User: The target is a putative methyltransferase from Sphingomonadaceae. Where does my 66-residue minibinder sit on it?

Target: MKLIAWSLAASLAVSSAAQAEPANIAAAVANDDRIDENEARDAERMPVEVLSWAGLEKGDRVLDLFGGNLYWGEIIAPAVGEEGHLTIWQPTQFFQPGAREAAGAFFGSQPNVSIVSTPFEGITLGEDAYDFILVNLNVHDFWWSSERFGIPEMDPDRIAVELADALAPGGRLLVIDHRGNAGEDVRAQVEATHRIDPDVVAALFGRAGLRLMETSDLLANPEDDRSVSVFDEKVRGNTDRFMHLYVKPE

Starting binder: MYEIPGLEIAIAYSPKNSVKIKDPKTGEYVEVRVKRNPETGKLEAFATNLKTGETEKVKAPIREFQ

Predicted starting complex, target first:
């Protein structure tokens, strides 16, 4: 029986105090090898401010849920460094192999990246696997279904539990999503506009055992009155967004 | 051959890369690594059961970047 020698890298996790340094986010954002369309989103997404606020650290094991467009992946992978790791999960319903060819050279220089696909409704994420999880603009999709994409109606609480279980103790979940209105039926609002009430999201992750640690208005947009779908030209790319930082208790 | 339903793996090939997942049928936690088969040149995936340490070849589509 042969041990895979490189599989023992997990033994380095015993030195948690050495992992308390901020990730090198500004340098990662400045990397000129990034996909042009992703760089164009920096003004609206404010990646240095967002990831600094969330406390991304060198050496973090990171999950980017729904990260198939590589926006955050191009920043997070170099920022956490070779002692860290980035896993990107993309549902098989959204996996587009041709879209990844343009990114292949970038990830070929980033030995700390893995991309994994499962069906959205069959999502499974492991246990105590990540120090930091990002879900950007996709928590509302837990309430979404689509015949076109082959996505059935799902149980958002099951998915939230998968995320909570995947976090290490003391690990953080960053949620960014399109703000919706309170008092509306959640699935109907998601279906009509792809928006979600931030209180619904906080209740979801609270039931999963995560504590809401902090919120930020950094990505708020008062010019978006939330009257139209996020795909409408009036707001596309500039929707009113909320930011929640959750922590898994120790 | 071990099968995790619907699993697809796309990685920059490196012996250091792995993914931790829970098999939805068994509830078992596994760590999946990819190796290049020296005889065929093809990438193959191997799952190590995190409780038992046992390793088994995985049936999964594997895509290499580039």
């Amino acid at each position: 029986m042969k041990l895979i020698a490189w599989s023992l890298a997990a033994s380095l996790a015993v030195s948690s105090a050495a992992q308390a340094e901020p990730a090198n986010i500004a340098a990662a954002v400045a990397n000129d090898d990034r996909i042009d369309e992703n760089e164009a989103r920096d003004a609206e997404r404010m990646p240095v401010e967002v990831l600094s606020w969330a406390g991304l650290e060198k050496g973090d094991r990171v999950l980017d849920l729904f990260g198939g467009n590589l926006y955050w992946g191009e920043i997070i992978a170099p920022a956490v460094g070779e002692e860290g790791h980035l896993t990107i999960w993309q549902p098989t319903q959204f996996f587009q192999p041709g879209a990844r060819e343009a990114a292949g050279a970038f990830f070929g220089s980033q030995p700390n990246v893995s991309i994994v696909s499962t069906p959205f409704e069959g999502i499974t994420l492991g246990e105590d696997a990540y120090d930091f999880i990002l879900v950007n603009l996709n928590v509302h999709d837990f309430w979404w279904s689509s015949e076109r994409f082959g996505i059935p109606e799902m149980d958002p609480d099951r998915i939230a539990v998968e995320l909570a279980d995947a976090l290490a103790p003391g690990g953080r979940l960053l949620v960014i999503d399109h703000r919706g209105n309170a008092g509306e039926d959640v699935r109907a609002q998601v279906e009509a506009t792809h928006r979600i009430d931030p209180d619904v999201v906080a209740a979801l992750f609270g039931r999963a055992g995560l504590r809401l640690m902090e919120t930020s208005d950094l990505l708020a947009n008062p010019e978006d009155d939330r009257s139209v779908s996020v795909f409408d030209e009036k707001v596309r790319g500039n929707t009113d967004r909320f930011m929640h930082l959750y922590v898994k208790p120790e | 051959m071990y099968e995790i339903p619907g699993l697809e793996i796309a990685i920059a090939y490196s012996p250091k890369n792995s993914v931790k997942i829970k098999d939805p049928k068994t509830g078992e936690y596994v760590e999946v690594r990819v190796k290049r088969n020296p005889e065929t040149g093809k990438l193959e995936a191997f799952a190590t059961n995190l409780k038992t340490g046992e390793t088994e070849k995985v049936k999964a589509p594997i895509r290499e970047f580039q």

Advisor: It lies along an exposed target strand, V113 to S117, pairing with it through its own first strand. On one side, binder F65 rests against the target helix carrying R100, G104 and F107. On the other, the binder's second strand meets the target loop from T124 to A129. All structures and outcomes here are computed, not measured, with each effect judged by comparing predicted interfaces.

User: Each design makes replacements in the best binder so far, the parent. What does A10P/R33H do?

Advisor: It is predicted to be damaging. Binder A10 touches target I115 and shares a backbone hydrogen bond with it, while R33 has no lasting contact. The variant cannot be placed reliably. Proline lacks a backbone NH, so disrupted strand pairing is a plausible cause, though the replacements are not separated.

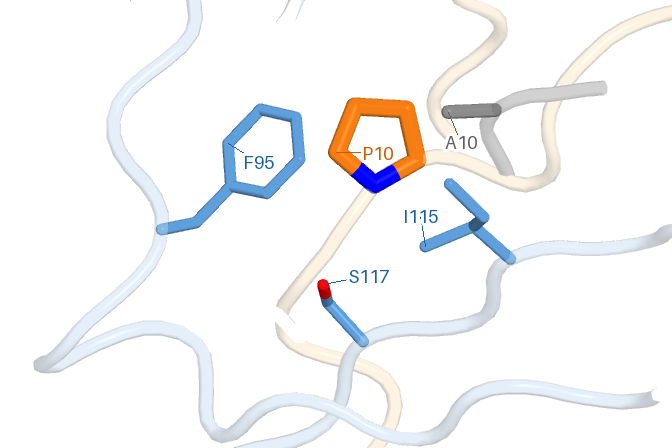
A10P overlaid on the parent's pose, with the old side chain gray, the new one orange, and target F95, I115 and S117 blue. The close-ups each come from a single predicted structure, whose polar contacts are dashed; the discussion ignores those that don't recur across predictions.

User: And K35E?

Advisor: It is predicted to be tolerated, with no real change, so the parent stays. Neither side chain at this third-strand position steadily contacts the target, which probably explains why reversing the charge matters little.

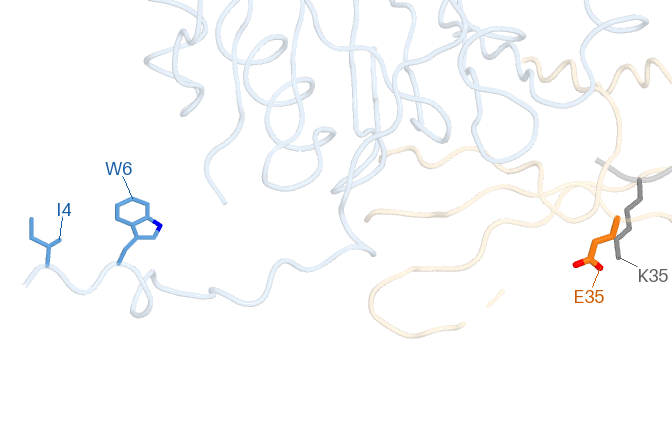
K35E, shown with target I4 and W6.

User: What about K22T?

Advisor: The predicted effect is negative. Binder K22 forms a salt bridge with target E162, and its backbone hydrogen-bonds to target T124. With threonine, the binding position is uncertain. A short, neutral side chain cannot keep that salt bridge, which may contribute.

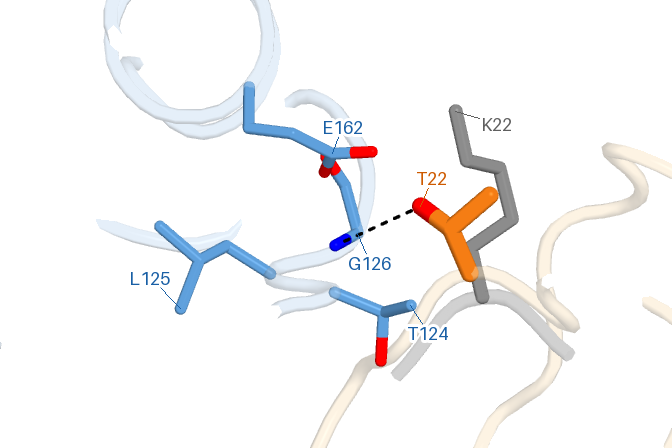
K22T beside target T124, L125, G126 and E162.

User: How does S18E/K22R fare?

Advisor: It comes out behind in the prediction, with no dependable arrangement to inspect. Arginine keeps the positive charge, so lysine's shape may matter too. Alternatively, glutamate may not suit binder loop position 18, where serine only grazes target H85 and S114.

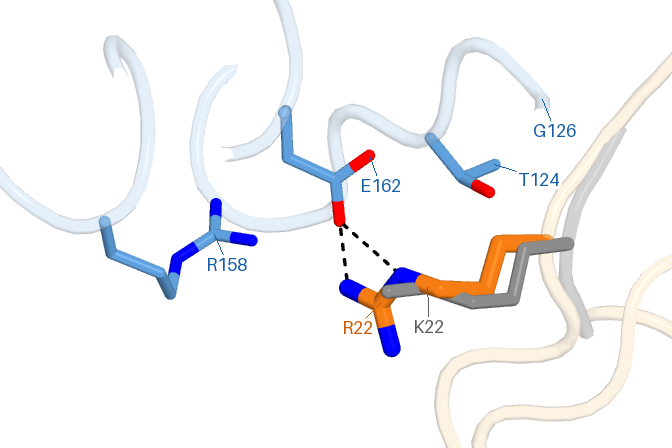
K22R with target T124, G126, R158 and E162.

User: What happens with A12W/F65V?

Advisor: This pair is predicted to diminish binding. Binder A12 lightly brushes target F107, Q110 and V113, while F65 nestles against R100, G104, F107 and I115. The new contacts are unresolved. Tryptophan could crowd the strand, or valine could leave the hydrophobic patch underfilled.

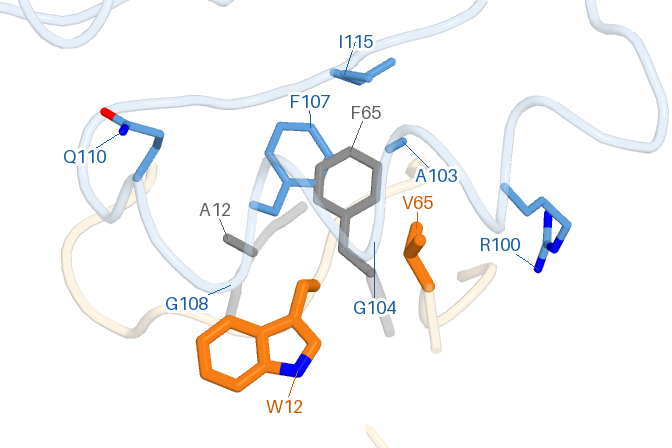
A12W/F65V among target R100, G104, F107, Q110 and I115.

User: And K20M?

Advisor: It is predicted to be damaging. Binder K20 leans on target A129 but also sits near the like charge of target R61. Methionine might be expected to relieve that repulsion, yet the design settles into no clear position. The contacts do not explain this.

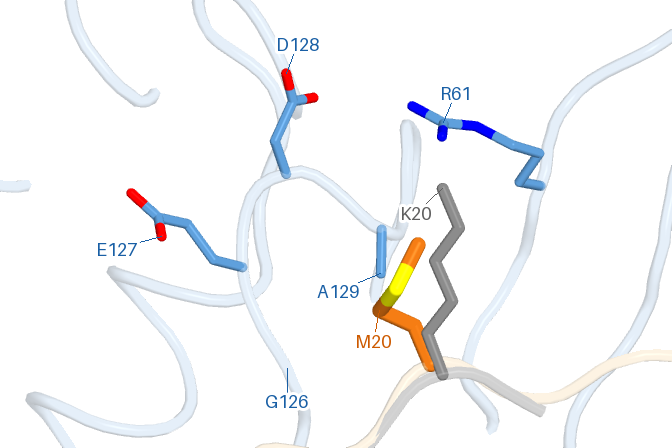
K20M near target R61, E127, D128 and A129.

User: What does I21L do?

Advisor: It is predicted to boost binding greatly, and this design becomes the parent. Isoleucine in the binder's second strand only skims target T124, L125 and G126, whereas leucine sits against T124. Hydrogen bonds also appear from binder N17 to target H85 and S114, and from binder K20 to the backbone of target D128. Moving the side chain's branch outward may let this whole stretch seat better.

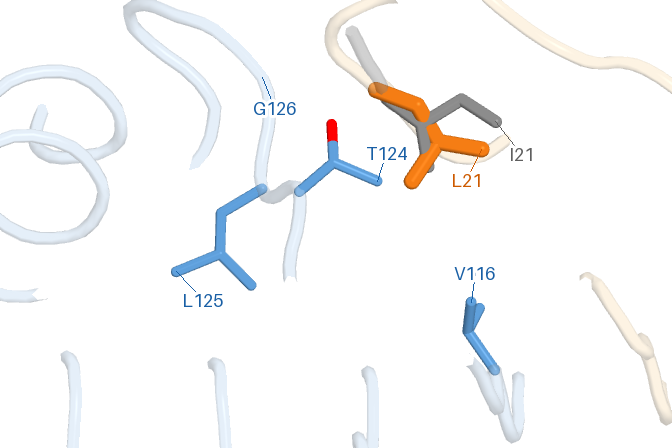
I21L with target V116, T124, L125 and G126.

User: What about G6F/A12L?

Advisor: The predicted effect is strongly negative. Binder G6 has only glancing contacts, and phenylalanine now meets target P119. In this parent, binder A12 touches target P111 and pairs with the V113 backbone; leucine instead lies against target F107. Binder F65 gains target R100 but loses F107 and V113, and binder N17 loses its bond to S114. Leucine may compete with F65 for space, but either replacement could be responsible.

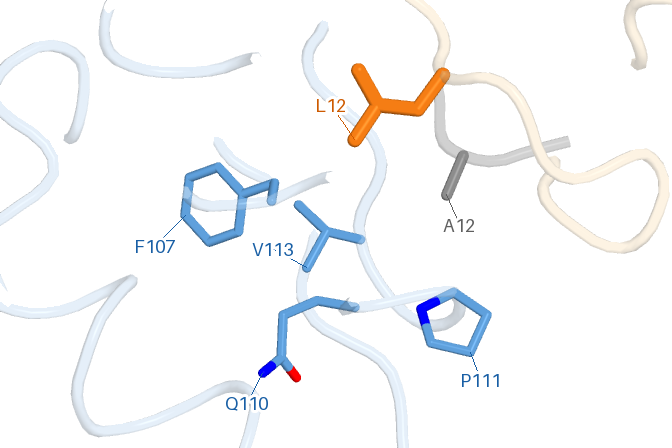
A12L beside target F107, Q110, P111 and V113.

User: How does P5T fare?

Advisor: It comes out far behind in the prediction. Both residues hardly reach target P119, but binder N17 loses its hydrogen bonds to target H85, S114 and the V113 backbone, and rests against H85 instead. Proline's rigidity may hold its loop in a shape that helps align the rest of the binder.

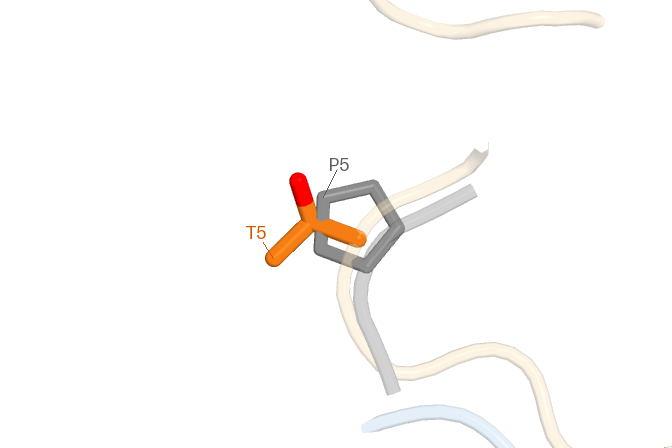
P5T, with no target residue near enough to draw.

User: And L21Y/F65E?

Advisor: The pair is predicted to be severely damaging, and no trustworthy complex emerges. In the parent, binder L21 meets target T124, and F65 covers target A103, G104, F107, V113 and I115. Burying glutamate on that nonpolar surface is likely costly, and tyrosine may be too bulky at 21. Their separate shares are unknown.

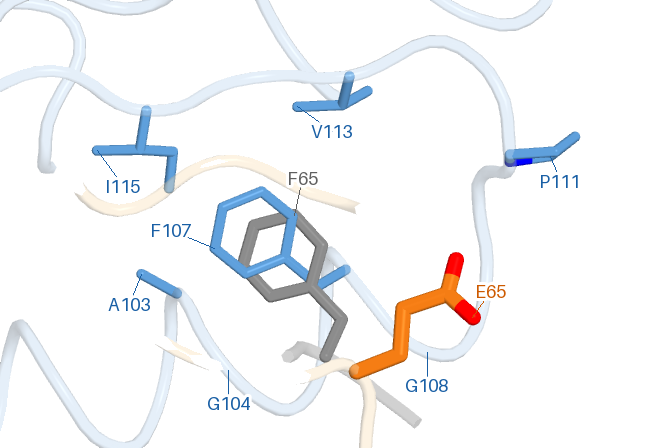
F65E facing target A103, G104, F107, V113 and I115.

User: What happens with A10F/R63K?

Advisor: It is predicted to diminish binding. Binder F10 keeps alanine's backbone bond with target I115 and adds packing against I115 and R100. At binder position 63, lysine loses arginine's packing against target R100 while remaining close to its like charge. That loss may outweigh the added contact, or the ring may fit poorly.

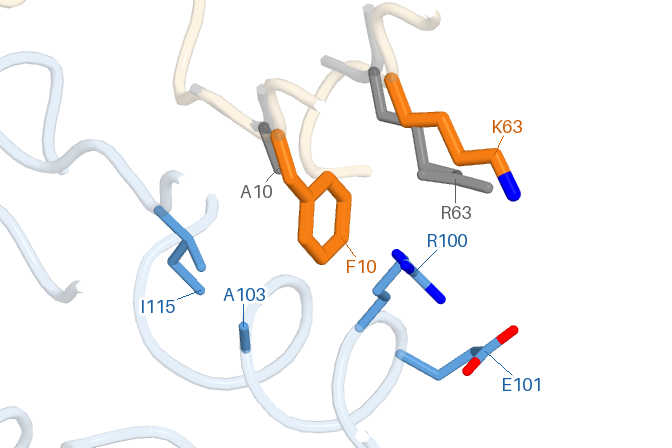
A10F/R63K with target R100, E101, A103 and I115.

User: What about A12P?

Advisor: The predicted effect is negative. Alanine's contact with target P111 and backbone bond to V113 give way to a faint touch on V113. Binder N17 also loses its bond to target S114, and binder F65 trades target V113 for R100. Proline probably distorts the end of the paired strand.

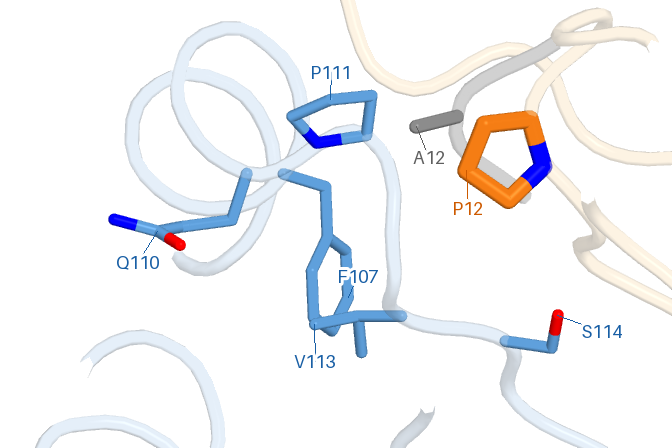
A12P near target F107, Q110, P111, V113 and S114.

User: And I9L?

Advisor: It is predicted to be tolerated, about level with the parent, and is not carried forward. Binder I9 scarcely reaches target I115, while leucine fits against V116. However, target V113 loses its backbone bond with binder A12 and its contact with F65, so gains and losses may cancel.

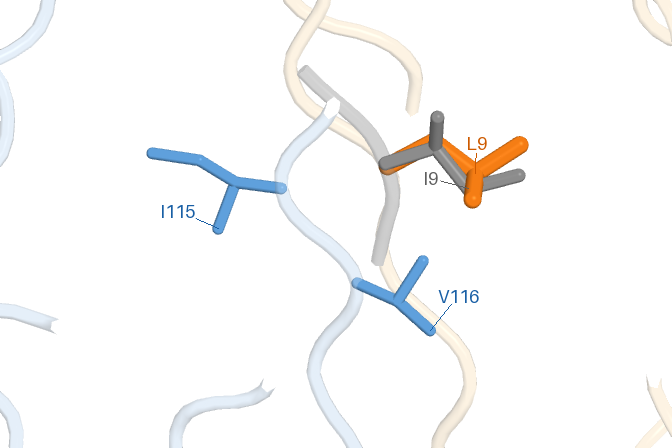
I9L beside target I115 and V116.

User: How does I9L/R63Y fare?

Advisor: It is predicted to be advantageous and becomes the parent. Binder L9 again meets target V116, and Y63 lies against target R100 as arginine does, but without the like charge. Binder A10 gains packing with target I115, while A12 loses its bond to V113. Since I9L alone changes little, the gain probably comes from R63Y relieving repulsion, perhaps in cooperation with L9.

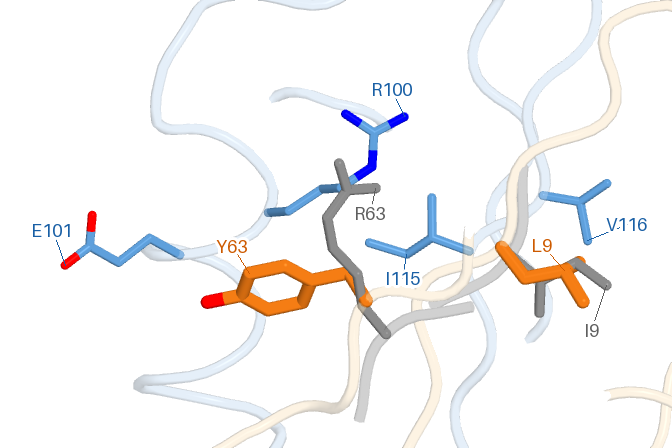
I9L/R63Y with target R100, E101, I115 and V116.

User: What does G6N do?

Advisor: It is predicted to diminish binding sharply. Binder G6 only brushes target T92, S117, T118 and P119. Asparagine presses against P119, and binder N17 loses its bond to target S114. Both designs with a side chain here show these changes, suggesting that the loop needs glycine's small size or backbone freedom.

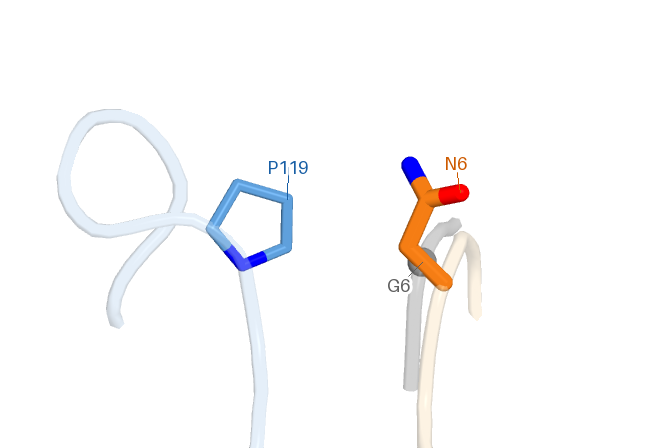
G6N next to target P119.

User: Which design is best overall?

Advisor: The one carrying I9L/I21L/R63Y, which comes out far ahead of the start in the prediction and has a confidently modelled interface.

Its sequence: MYEIPGLELAIAYSPKNSVKLKDPKTGEYVEVRVKRNPETGKLEAFATNLKTGETEKVKAPIYEFQ

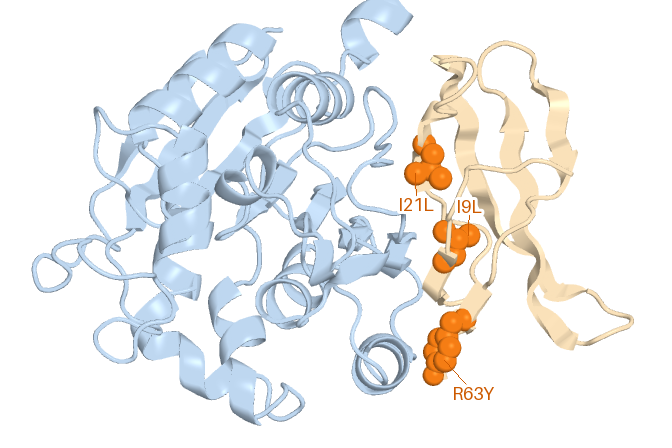
The final complex, with the target pale blue, the binder pale orange, and the I9L/I21L/R63Y side chains as orange spheres.

User: So what does this target want from a binder?

Advisor: The predictions favor a strand that pairs with target I115 and S117 through the backbones of binder A10 and E8, followed by N17 hydrogen-bonding around target H85 and S114. Against the target loop, they favor leucine at binder position 21 between two lysines, with K20 reaching the D128 backbone and K22 pairing with E162. Against the helix, they favor aromatic binder residues: F65 on the nonpolar patch and uncharged Y63 beside target R100, the latter seen only together with L9.

They also favor keeping binder P5 and G6, despite their faint contacts, and alanine at 10 and 12. Designs with proline or bulk at those alanines, or a small or charged residue at 65, all fall behind in the predictions, so these are best avoided, although most of that evidence comes from paired replacements.